Interviewer: What surface of the target does this binder cover?

Designer: It is a nanobody lying across a mostly helical face of the flagellar protein FliT from Fictibacillus. The surface combines a patch of leucines and isoleucines, an adjoining loop and several glutamates.

Interviewer: The target sequence is: MGTISRLLEITQQLSAHVMKGLPKDDRELYIQRVNELLDQREAFLEEIPAHFTEEEKRQGLAILQLNEGFEPELDRQLKEIKMDIMLMNQKKTQSAHYANPYASVSGDGMFFDKKN

The starting nanobody is: EVQLVESGGGVVQPGGSLRLSCAASGFAIYKKNMYWYRQAAGIERELIAAILLFGIIEYVDSVKGRFTISRDNSENTMYLQMNSLRAEDTGLYYCARGRSLHGRSKRTLKFIDSWGQGTLVTVSS

The predicted pose of the binder on its target:
Amino acid sequence: MGTISRLLEITQQLSAHVMKGLPKDDRELYIQRVNELLDQREAFLEEIPAHFTEEEKRQGLAILQLNEGFEPELDRQLKEIKMDIMLMNQKKTQSAHYANPYASVSGDGMFFDKKN
Amino acid sequence: EVQLVESGGGVVQPGGSLRLSCAASGFAIYKKNMYWYRQAAGIERELIAAILLFGIIEYVDSVKGRFTISRDNSENTMYLQMNSLRAEDTGLYYCARGRSLHGRSKRTLKFIDSWGQGTLVTVSS
Repeated sequence: MGTISRLLEITQQLSAHVMKGLPKDDRELYIQRVNELLDQREAFLEEIPAHFTEEEKRQGLAILQLNEGFEPELDRQLKEIKMDIMLMNQKKTQSAHYANPYASVSGDGMFFDKKN
Repeated sequence: EVQLVESGGGVVQPGGSLRLSCAASGFAIYKKNMYWYRQAAGIERELIAAILLFGIIEYVDSVKGRFTISRDNSENTMYLQMNSLRAEDTGLYYCARGRSLHGRSKRTLKFIDSWGQGTLVTVSS
């Protein structure tokens, strides 16, 4: 399976996962899966070639269309997760060993080519 | 550091041609969605052409058949060949880099993470 086909498959999985919505409970496993899929996508993007066959262009268009479809929902979910982290920080009565389940989903890991 | 530097603007008569260049540094141009925008006086920047990831090329209707976007990956440079120029094509032309994998669907400036400084194109008799 070529690089573009693998990227399409991962993007399909990410789209399906995100479009189910952020769960009310047991968010840690959900967020971990989002991070895994984003990390896998980034790895394949580093391998993306400069030139594409017609089939790879069709797969590429499908990738862009999927991304366009789920990205607003993912952005909304990230904002909600950030708010949850802020609320947890305001309740700083937790011990030093408290695990923050949101730590690996920071906005910096989402292809945000921000001010850098 | 990401930089985009446009060149090739100038004054041309209606029906004429110009070729714009956008030299990119700090990233490989083929790994990002790349765009040409233009801005006429008193108007917001408008998308005119894109060369997206995977080699996908798109144009707005007003330039289809007249403008051709391309890139030279060895020179890390994007081009816009503009033929059959019209007075309404006058404006400041910007190249822009989009966030990775973000599509063209919104045509909003918030999906752009880097801009060039622009090159002026004047189409007049």

How should we read the results?

Designer: Every structure and outcome is a computed prediction, with no experimental check. Numbering runs sequentially along each chain, without an antibody scheme. Each step mutates the baseline, meaning the best design so far.

Interviewer: Following the binder mutation Arg97 to Lys, in CDR3, how does binding compare with the start?

Designer: It is predicted to be comparable. Arginine has no stable contact with the target, and lysine, which keeps the positive charge, only grazes target Asn116. The starting design remains the baseline.

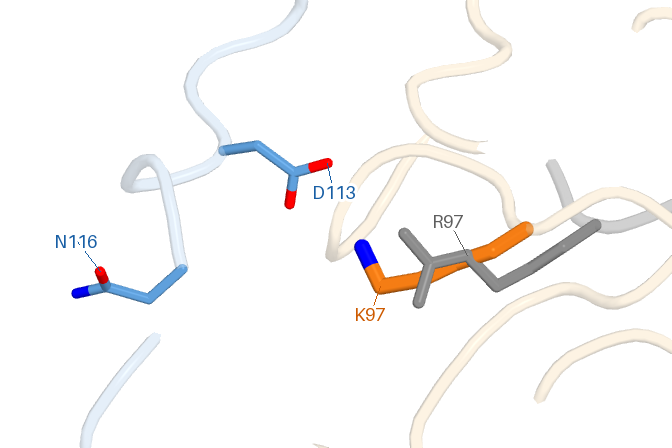
Arg97 to Lys near target Asp113 and Asn116, with the old side chain gray, the new one orange and target residues blue. Dashes in these pictures mark polar contacts in a single prediction; the text goes by what most predictions agree on, which may be fewer bonds.

Interviewer: True or false: with Lys31 to Asn in CDR1 and Phe54 to Tyr in CDR2, the nanobody binds less well.

Designer: True, far less well in the prediction, so both are dropped. Lys31 forms a salt bridge with target Glu46, while Phe54 nestles among target Ile4, Leu7, Ile48, Phe52, Gly60, Ile63 and Leu64. The mutant cannot be placed reliably. Losing the charge or burying a hydroxyl in that oily pocket could each be responsible.

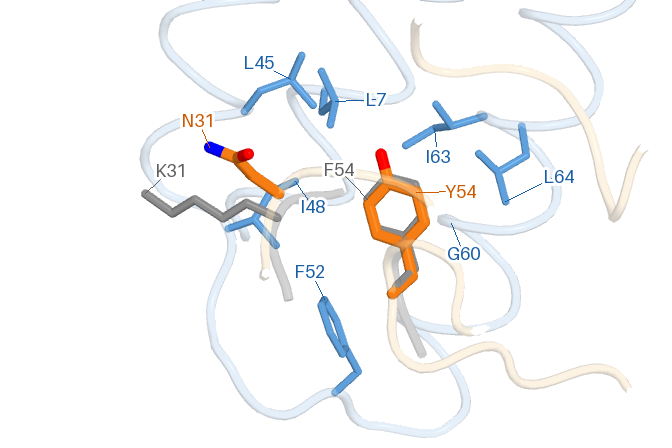
Phe54 to Tyr and Lys31 to Asn, with target Leu7, Ile48, Phe52 and Leu64.

Interviewer: If Tyr30 went to Leu, Arg99 to Met and Ser100 to Leu, would binding suffer?

Designer: Yes, predicted binding suffers, and the baseline stands. In CDR1, Tyr30 lies against target Ile48, Pro49 and Ala50, whereas leucine reaches only Ala50. In CDR3, position 99 engages nothing steadily either way, and position 100 still only skims the surface. The binder shifts, and its Lys31 leaves target Ile48. The broad ring may suit that loop better, though its effect is not isolated.

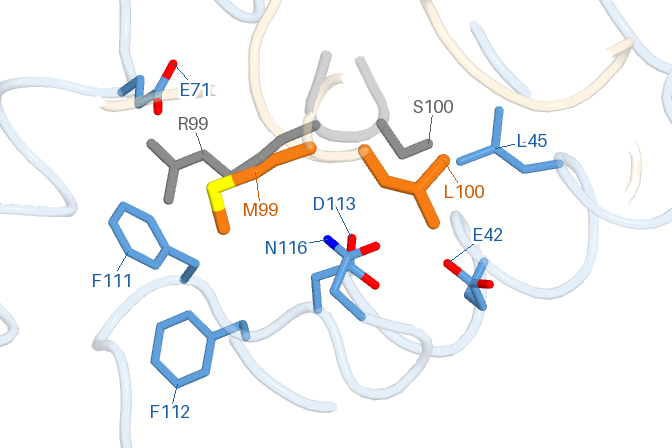
Ser100 to Leu and Arg99 to Met, with target Glu42, Leu45 and Glu71.

Interviewer: What is the effect of Arg99 to Pro, His102 to Ser and Gly103 to Ile, all in CDR3?

Designer: Positive, as modelled. Ile103 rests against target Leu64 and Glu68, where glycine offers no side chain. Ser102 keeps histidine's hydrogen bond to target Glu71, and Pro99 makes no lasting contact. Binder Arg104 also gains a salt bridge to Glu71, and binder Leu53 meets target Ile48. Added packing and charge pairing plausibly help, but the credit belongs to the set, which enters the baseline.

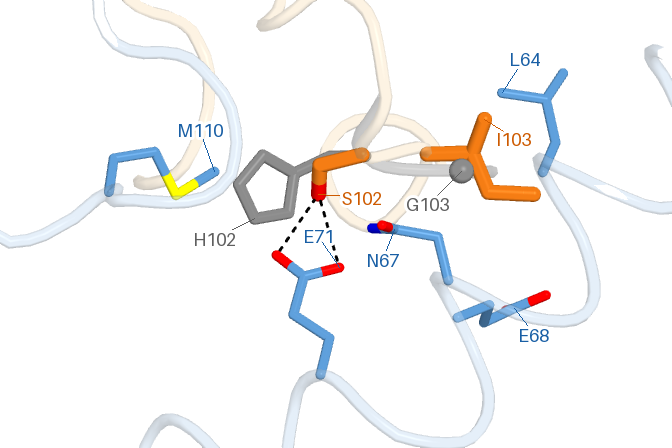
His102 to Ser and Gly103 to Ile, with target Leu64, Asn67, Glu68 and Glu71.

Interviewer: After Ser100 to Asp, Leu101 to His and Ser102 to Met, how does the binder compare with that new baseline?

Designer: It is predicted to bind worse, so none is kept. Leu101 sits against target Arg41 and Leu45, with a backbone hydrogen bond to Asn67. In the shifted complex, His101 meets target Asp113 instead, Met102 trades the Glu71 bond for contact with target Phe112, and Asp100 has no steady partner. These new contacts apparently fail to replace the hold on the helices.

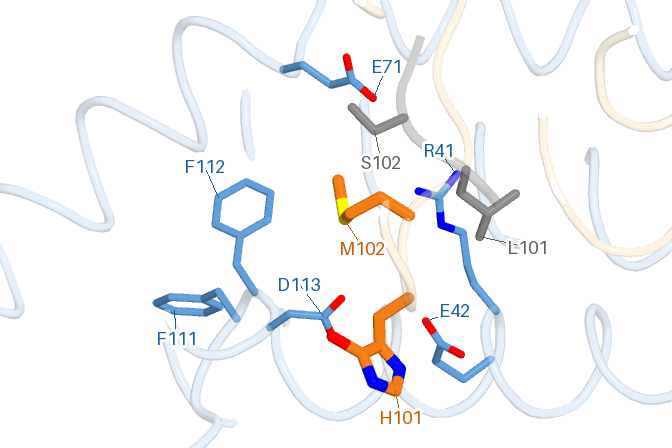
Leu101 to His and Ser102 to Met, with the old binder laid onto the new pose, near target Arg41, Glu71, Phe112 and Asp113.

Interviewer: True or false: with Ile103 to Pro, binding falls below the baseline.

Designer: True, by the prediction, and isoleucine stays. Proline contacts target Glu71 in place of Leu64 and Glu68. The binder moves, and its Ser102 and Arg104 lose their bonds to Glu71. Proline restricts the backbone, so it may bend the loop as well as remove useful packing.

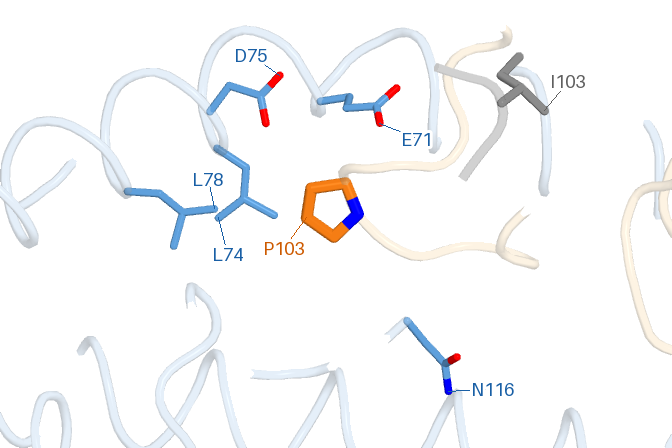
Ile103 to Pro, with the old binder laid onto the new pose, near target Glu71, Leu74 and Asp75.

Interviewer: Would binding suffer with Ser102 to Asn?

Designer: Yes, it is expected to, so serine is retained. Its hydroxyl hydrogen bonds to target Glu71, while the longer amide merely brushes Asn67 and Glu71. Other contacts rearrange: binder Leu53 leaves target Ile48, and binder Ile56 and Leu101 gain packing. The lost hydrogen bond is a plausible cost, since polar groups need suitable geometry to pair.

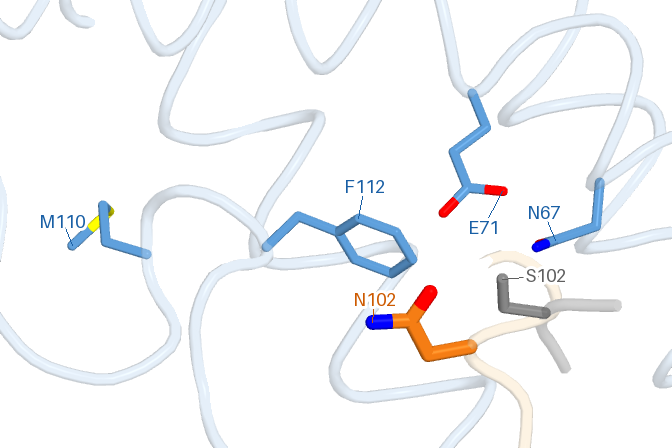
Ser102 to Asn, with target Asn67 and Glu71.

Interviewer: What do Leu52 to Phe, Leu101 to Tyr and Ile103 to Phe do to binding?

Designer: Negative, and strongly so in the prediction. The baseline is unchanged. Binder Leu52, in CDR2, and Ile103 both lean on target Leu64, while Leu101 covers target Arg41 and Leu45. With aromatic rings at all these positions, no dependable arrangement emerges. Crowding is a reasonable guess, but no single ring can be blamed.

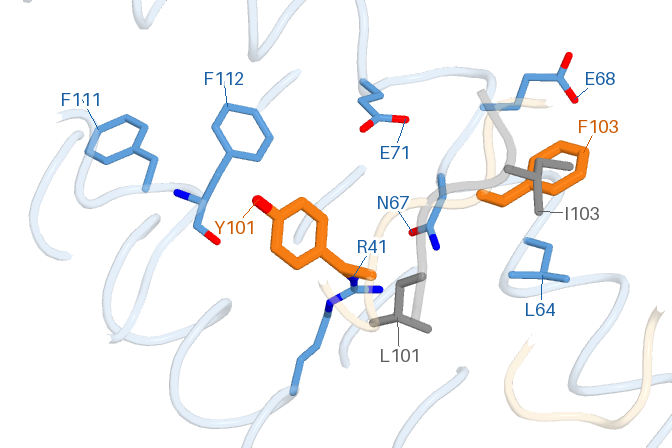
Leu101 to Tyr and Ile103 to Phe, with target Arg41, Leu64, Asn67 and Glu68.

Interviewer: Following Asp113 to Gly in the binder's CDR3, how does binding compare?

Designer: It is computed to be worse, so aspartate remains. Neither residue holds on to the target, but binder Arg107 loses its salt bridge with target Glu68. Glycine's flexibility may loosen the loop, which would let a residue outside the interface affect it.

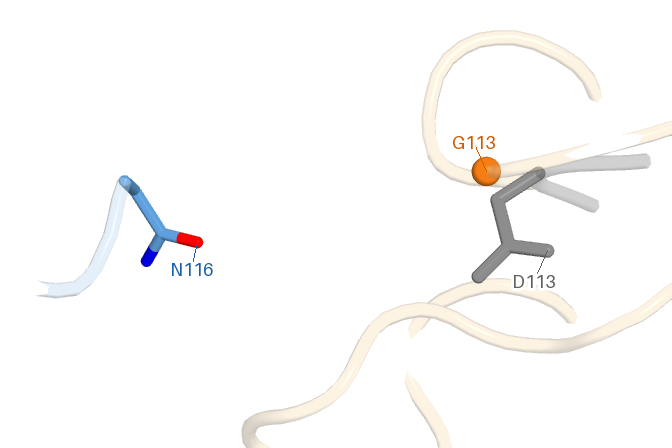
Binder Asp113 to Gly, with target Asn116.

Interviewer: True or false: with Gly55 to Trp and Pro99 to Ser, the binder no longer matches the baseline.

Designer: True, predicted binding is far weaker, and both are discarded. Gly55, in CDR2, lies just within reach of target Phe52 and Lys57, while Pro99 has no regular partner. The mutant's placement is too uncertain to read contacts from. Tryptophan may not fit, or serine may relax CDR3.

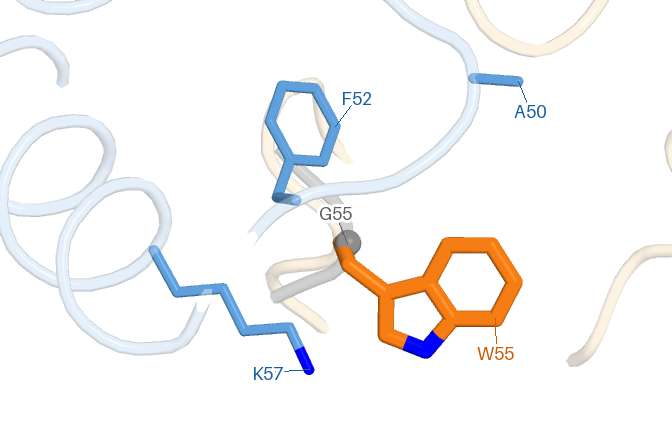
Gly55 to Trp, with target Ala50, Phe52 and Lys57.

Interviewer: If Lys31 to Tyr were made, would binding suffer?

Designer: Yes, severely, according to the prediction, so lysine stays. In this baseline it hydrogen bonds to the backbone of target Glu46 and lies along Ile48. With tyrosine, there is no trustworthy model of the complex. This mutation comes alone, and it suggests that a slender, flexible, positive side chain suits the spot better than a bulky ring.

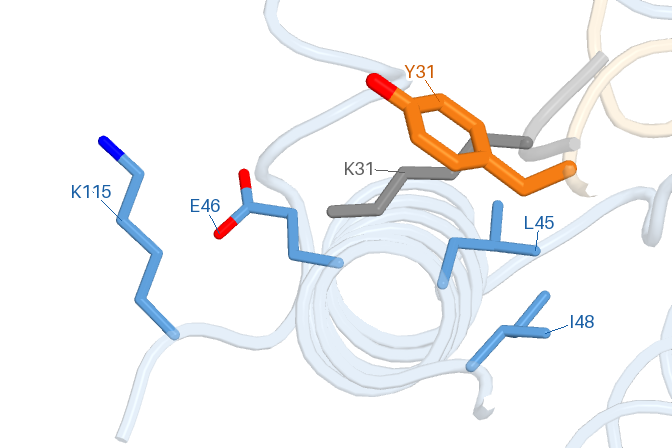
Lys31 to Tyr, with target Leu45, Glu46 and Ile48.

Interviewer: What is the effect of Thr108 to Asn?

Designer: Positive, in the prediction, and Asn108 joins the baseline. This CDR3 position has no persistent contact with the target before or after, so the contacts do not explain the gain.

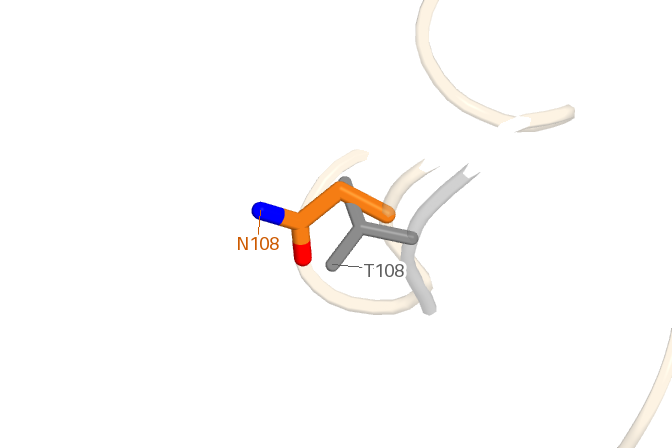
Thr108 to Asn, with no target residue close enough to be drawn.

Interviewer: With binder Tyr30 to Lys, Lys110 to Asn and Phe111 to Tyr, how does binding compare?

Designer: It is modelled as worse, and none carries forward. Lys30 only grazes target Ile48, giving up tyrosine's spread across the loop. Neighbouring Lys31 gains a salt bridge to target Glu46 but loses its bond to that backbone and its packing on Ile48. Binder positions 110 and 111 remain unengaged. A disturbed CDR1 may be the cause, and a new salt bridge is evidently no guarantee of improvement.

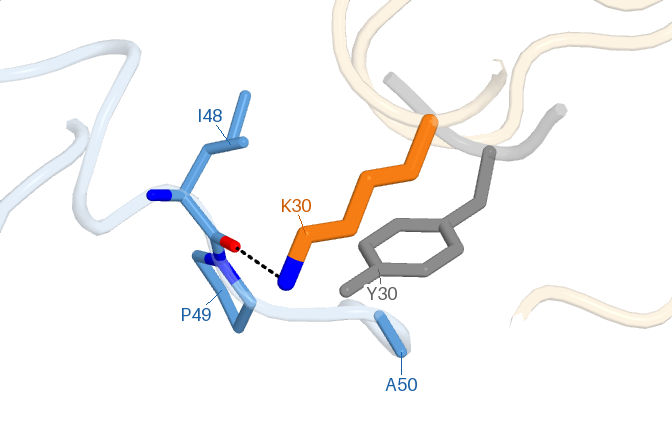
Tyr30 to Lys, with target Ile48, Pro49 and Ala50.

Interviewer: True or false: Ser100 to Gly weakens binding.

Designer: False, it is predicted to bind about as well. Serine's contact with target Leu45 gives way to a backbone hydrogen bond with target Asp113. Binder Leu101 picks up target Ile63, while binder Leu53 loses Ile48. The exchanges seem to balance, and the baseline keeps serine.

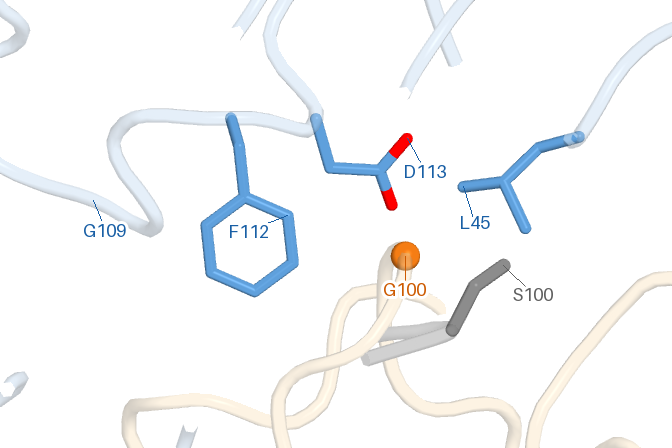
Ser100 to Gly, with target Leu45, Gly109, Phe112 and Asp113.

Interviewer: Would binding suffer with Ala28 to Thr and Ser105 to Ala?

Designer: No, predicted binding improves, and both enter the baseline. Neither position 28 in CDR1 nor 105 in CDR3 touches the target consistently in either form. The contacts offer no explanation, and the two contributions cannot be separated.

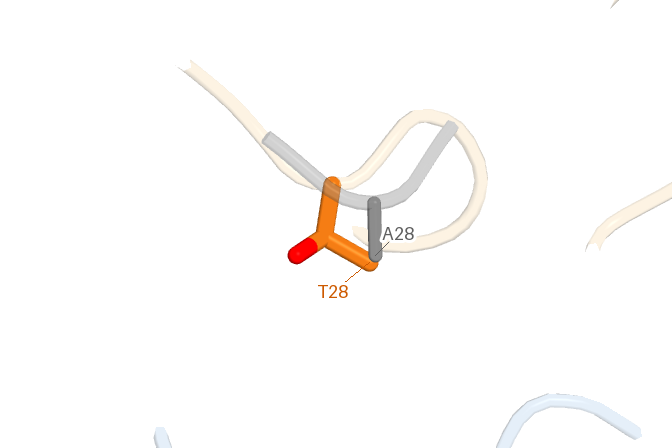
Ala28 to Thr, with no target residue near enough to be shown.

Interviewer: What is the effect of Tyr30 to Arg with Phe54 to Thr?

Designer: Negative, by a large predicted margin, so the baseline holds. Of the whole pocket around Phe54, threonine reaches only target Phe52, and the binder shifts. Arg30 gives up packing on target Pro49, keeps Ala50 and hydrogen bonds to the backbone of Ile48 and Pro49. Emptying the hydrophobic pocket probably outweighs those bonds, though arginine may share the blame.

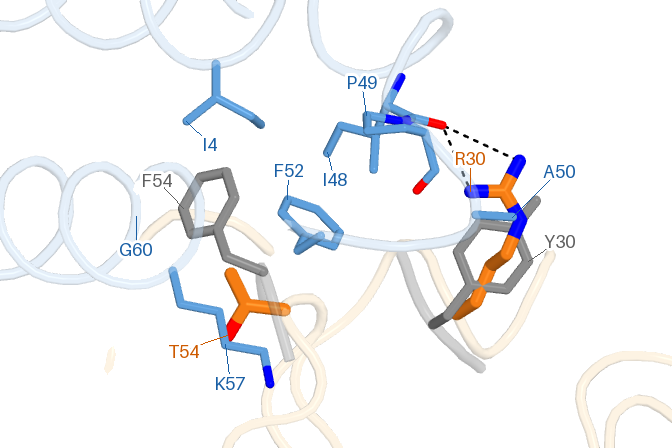
Phe54 to Thr and Tyr30 to Arg, with target Ile4, Ile48, Pro49, Ala50 and Phe52.

Interviewer: Following Lys106 to Leu, how does the binder compare with the baseline?

Designer: It is expected to bind comparably. Neither residue settles against the target, which may be why this CDR3 position tolerates losing its charge. Lysine is kept.

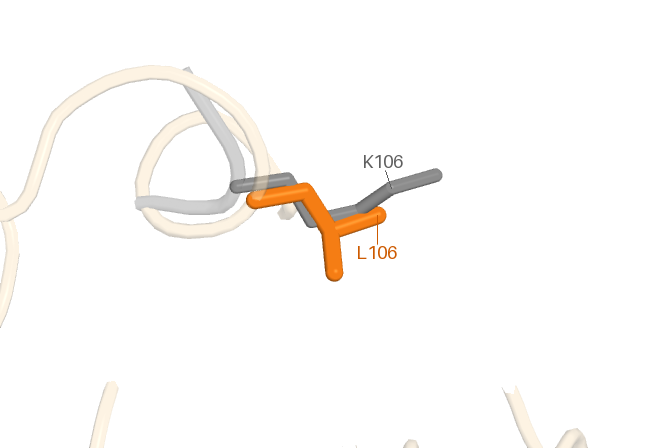
Lys106 to Leu, with no target residue within drawing range.

Interviewer: Which design is best overall?

Designer: The one combining Ala28 to Thr, Arg99 to Pro, His102 to Ser, Gly103 to Ile, Ser105 to Ala and Thr108 to Asn. It is predicted to bind far better than the start, and its interface is modelled with confidence.

Its sequence is: EVQLVESGGGVVQPGGSLRLSCAASGFTIYKKNMYWYRQAAGIERELIAAILLFGIIEYVDSVKGRFTISRDNSENTMYLQMNSLRAEDTGLYYCARGPSLSIRAKRNLKFIDSWGQGTLVTVSS

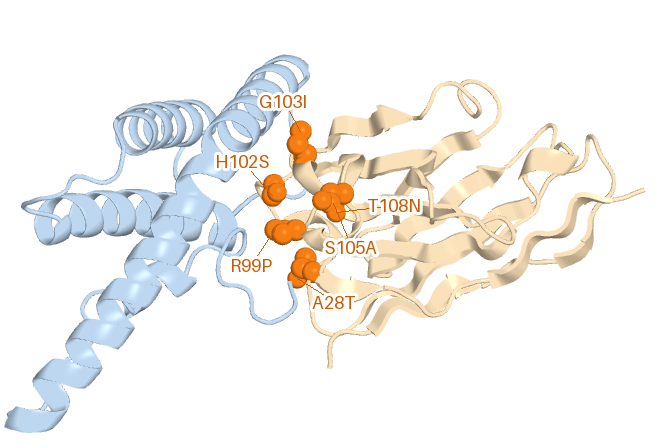
The whole final complex, with the target pale blue, the binder pale orange and side chains that differ from the start as orange spheres.

Interviewer: So what does this target want from a binder?

Designer: The predictions favor a hydrophobic centre, with binder Phe54 in the pocket and Leu52, Leu53 and Ile56 around it. In CDR1, they favor Tyr30 against the target's loop and Lys31 reaching the backbone of target Glu46. In CDR3, they favor aliphatic side chains at 101 and 103, a hydrogen bond from 102 to target Glu71, as serine provides, and arginines at 104 and 107 facing target Glu71, Asp75 and Glu68.

Single mutations argue against tyrosine at binder position 31, asparagine at 102, proline at 103 and glycine at 113. Less certainly, because the mutations come in groups, the predictions discourage replacing Tyr30 or Phe54 and adding large rings at 52, 55, 101 or 103. Loop positions outside the interface also deserve attention, since they can move predicted binding in either direction.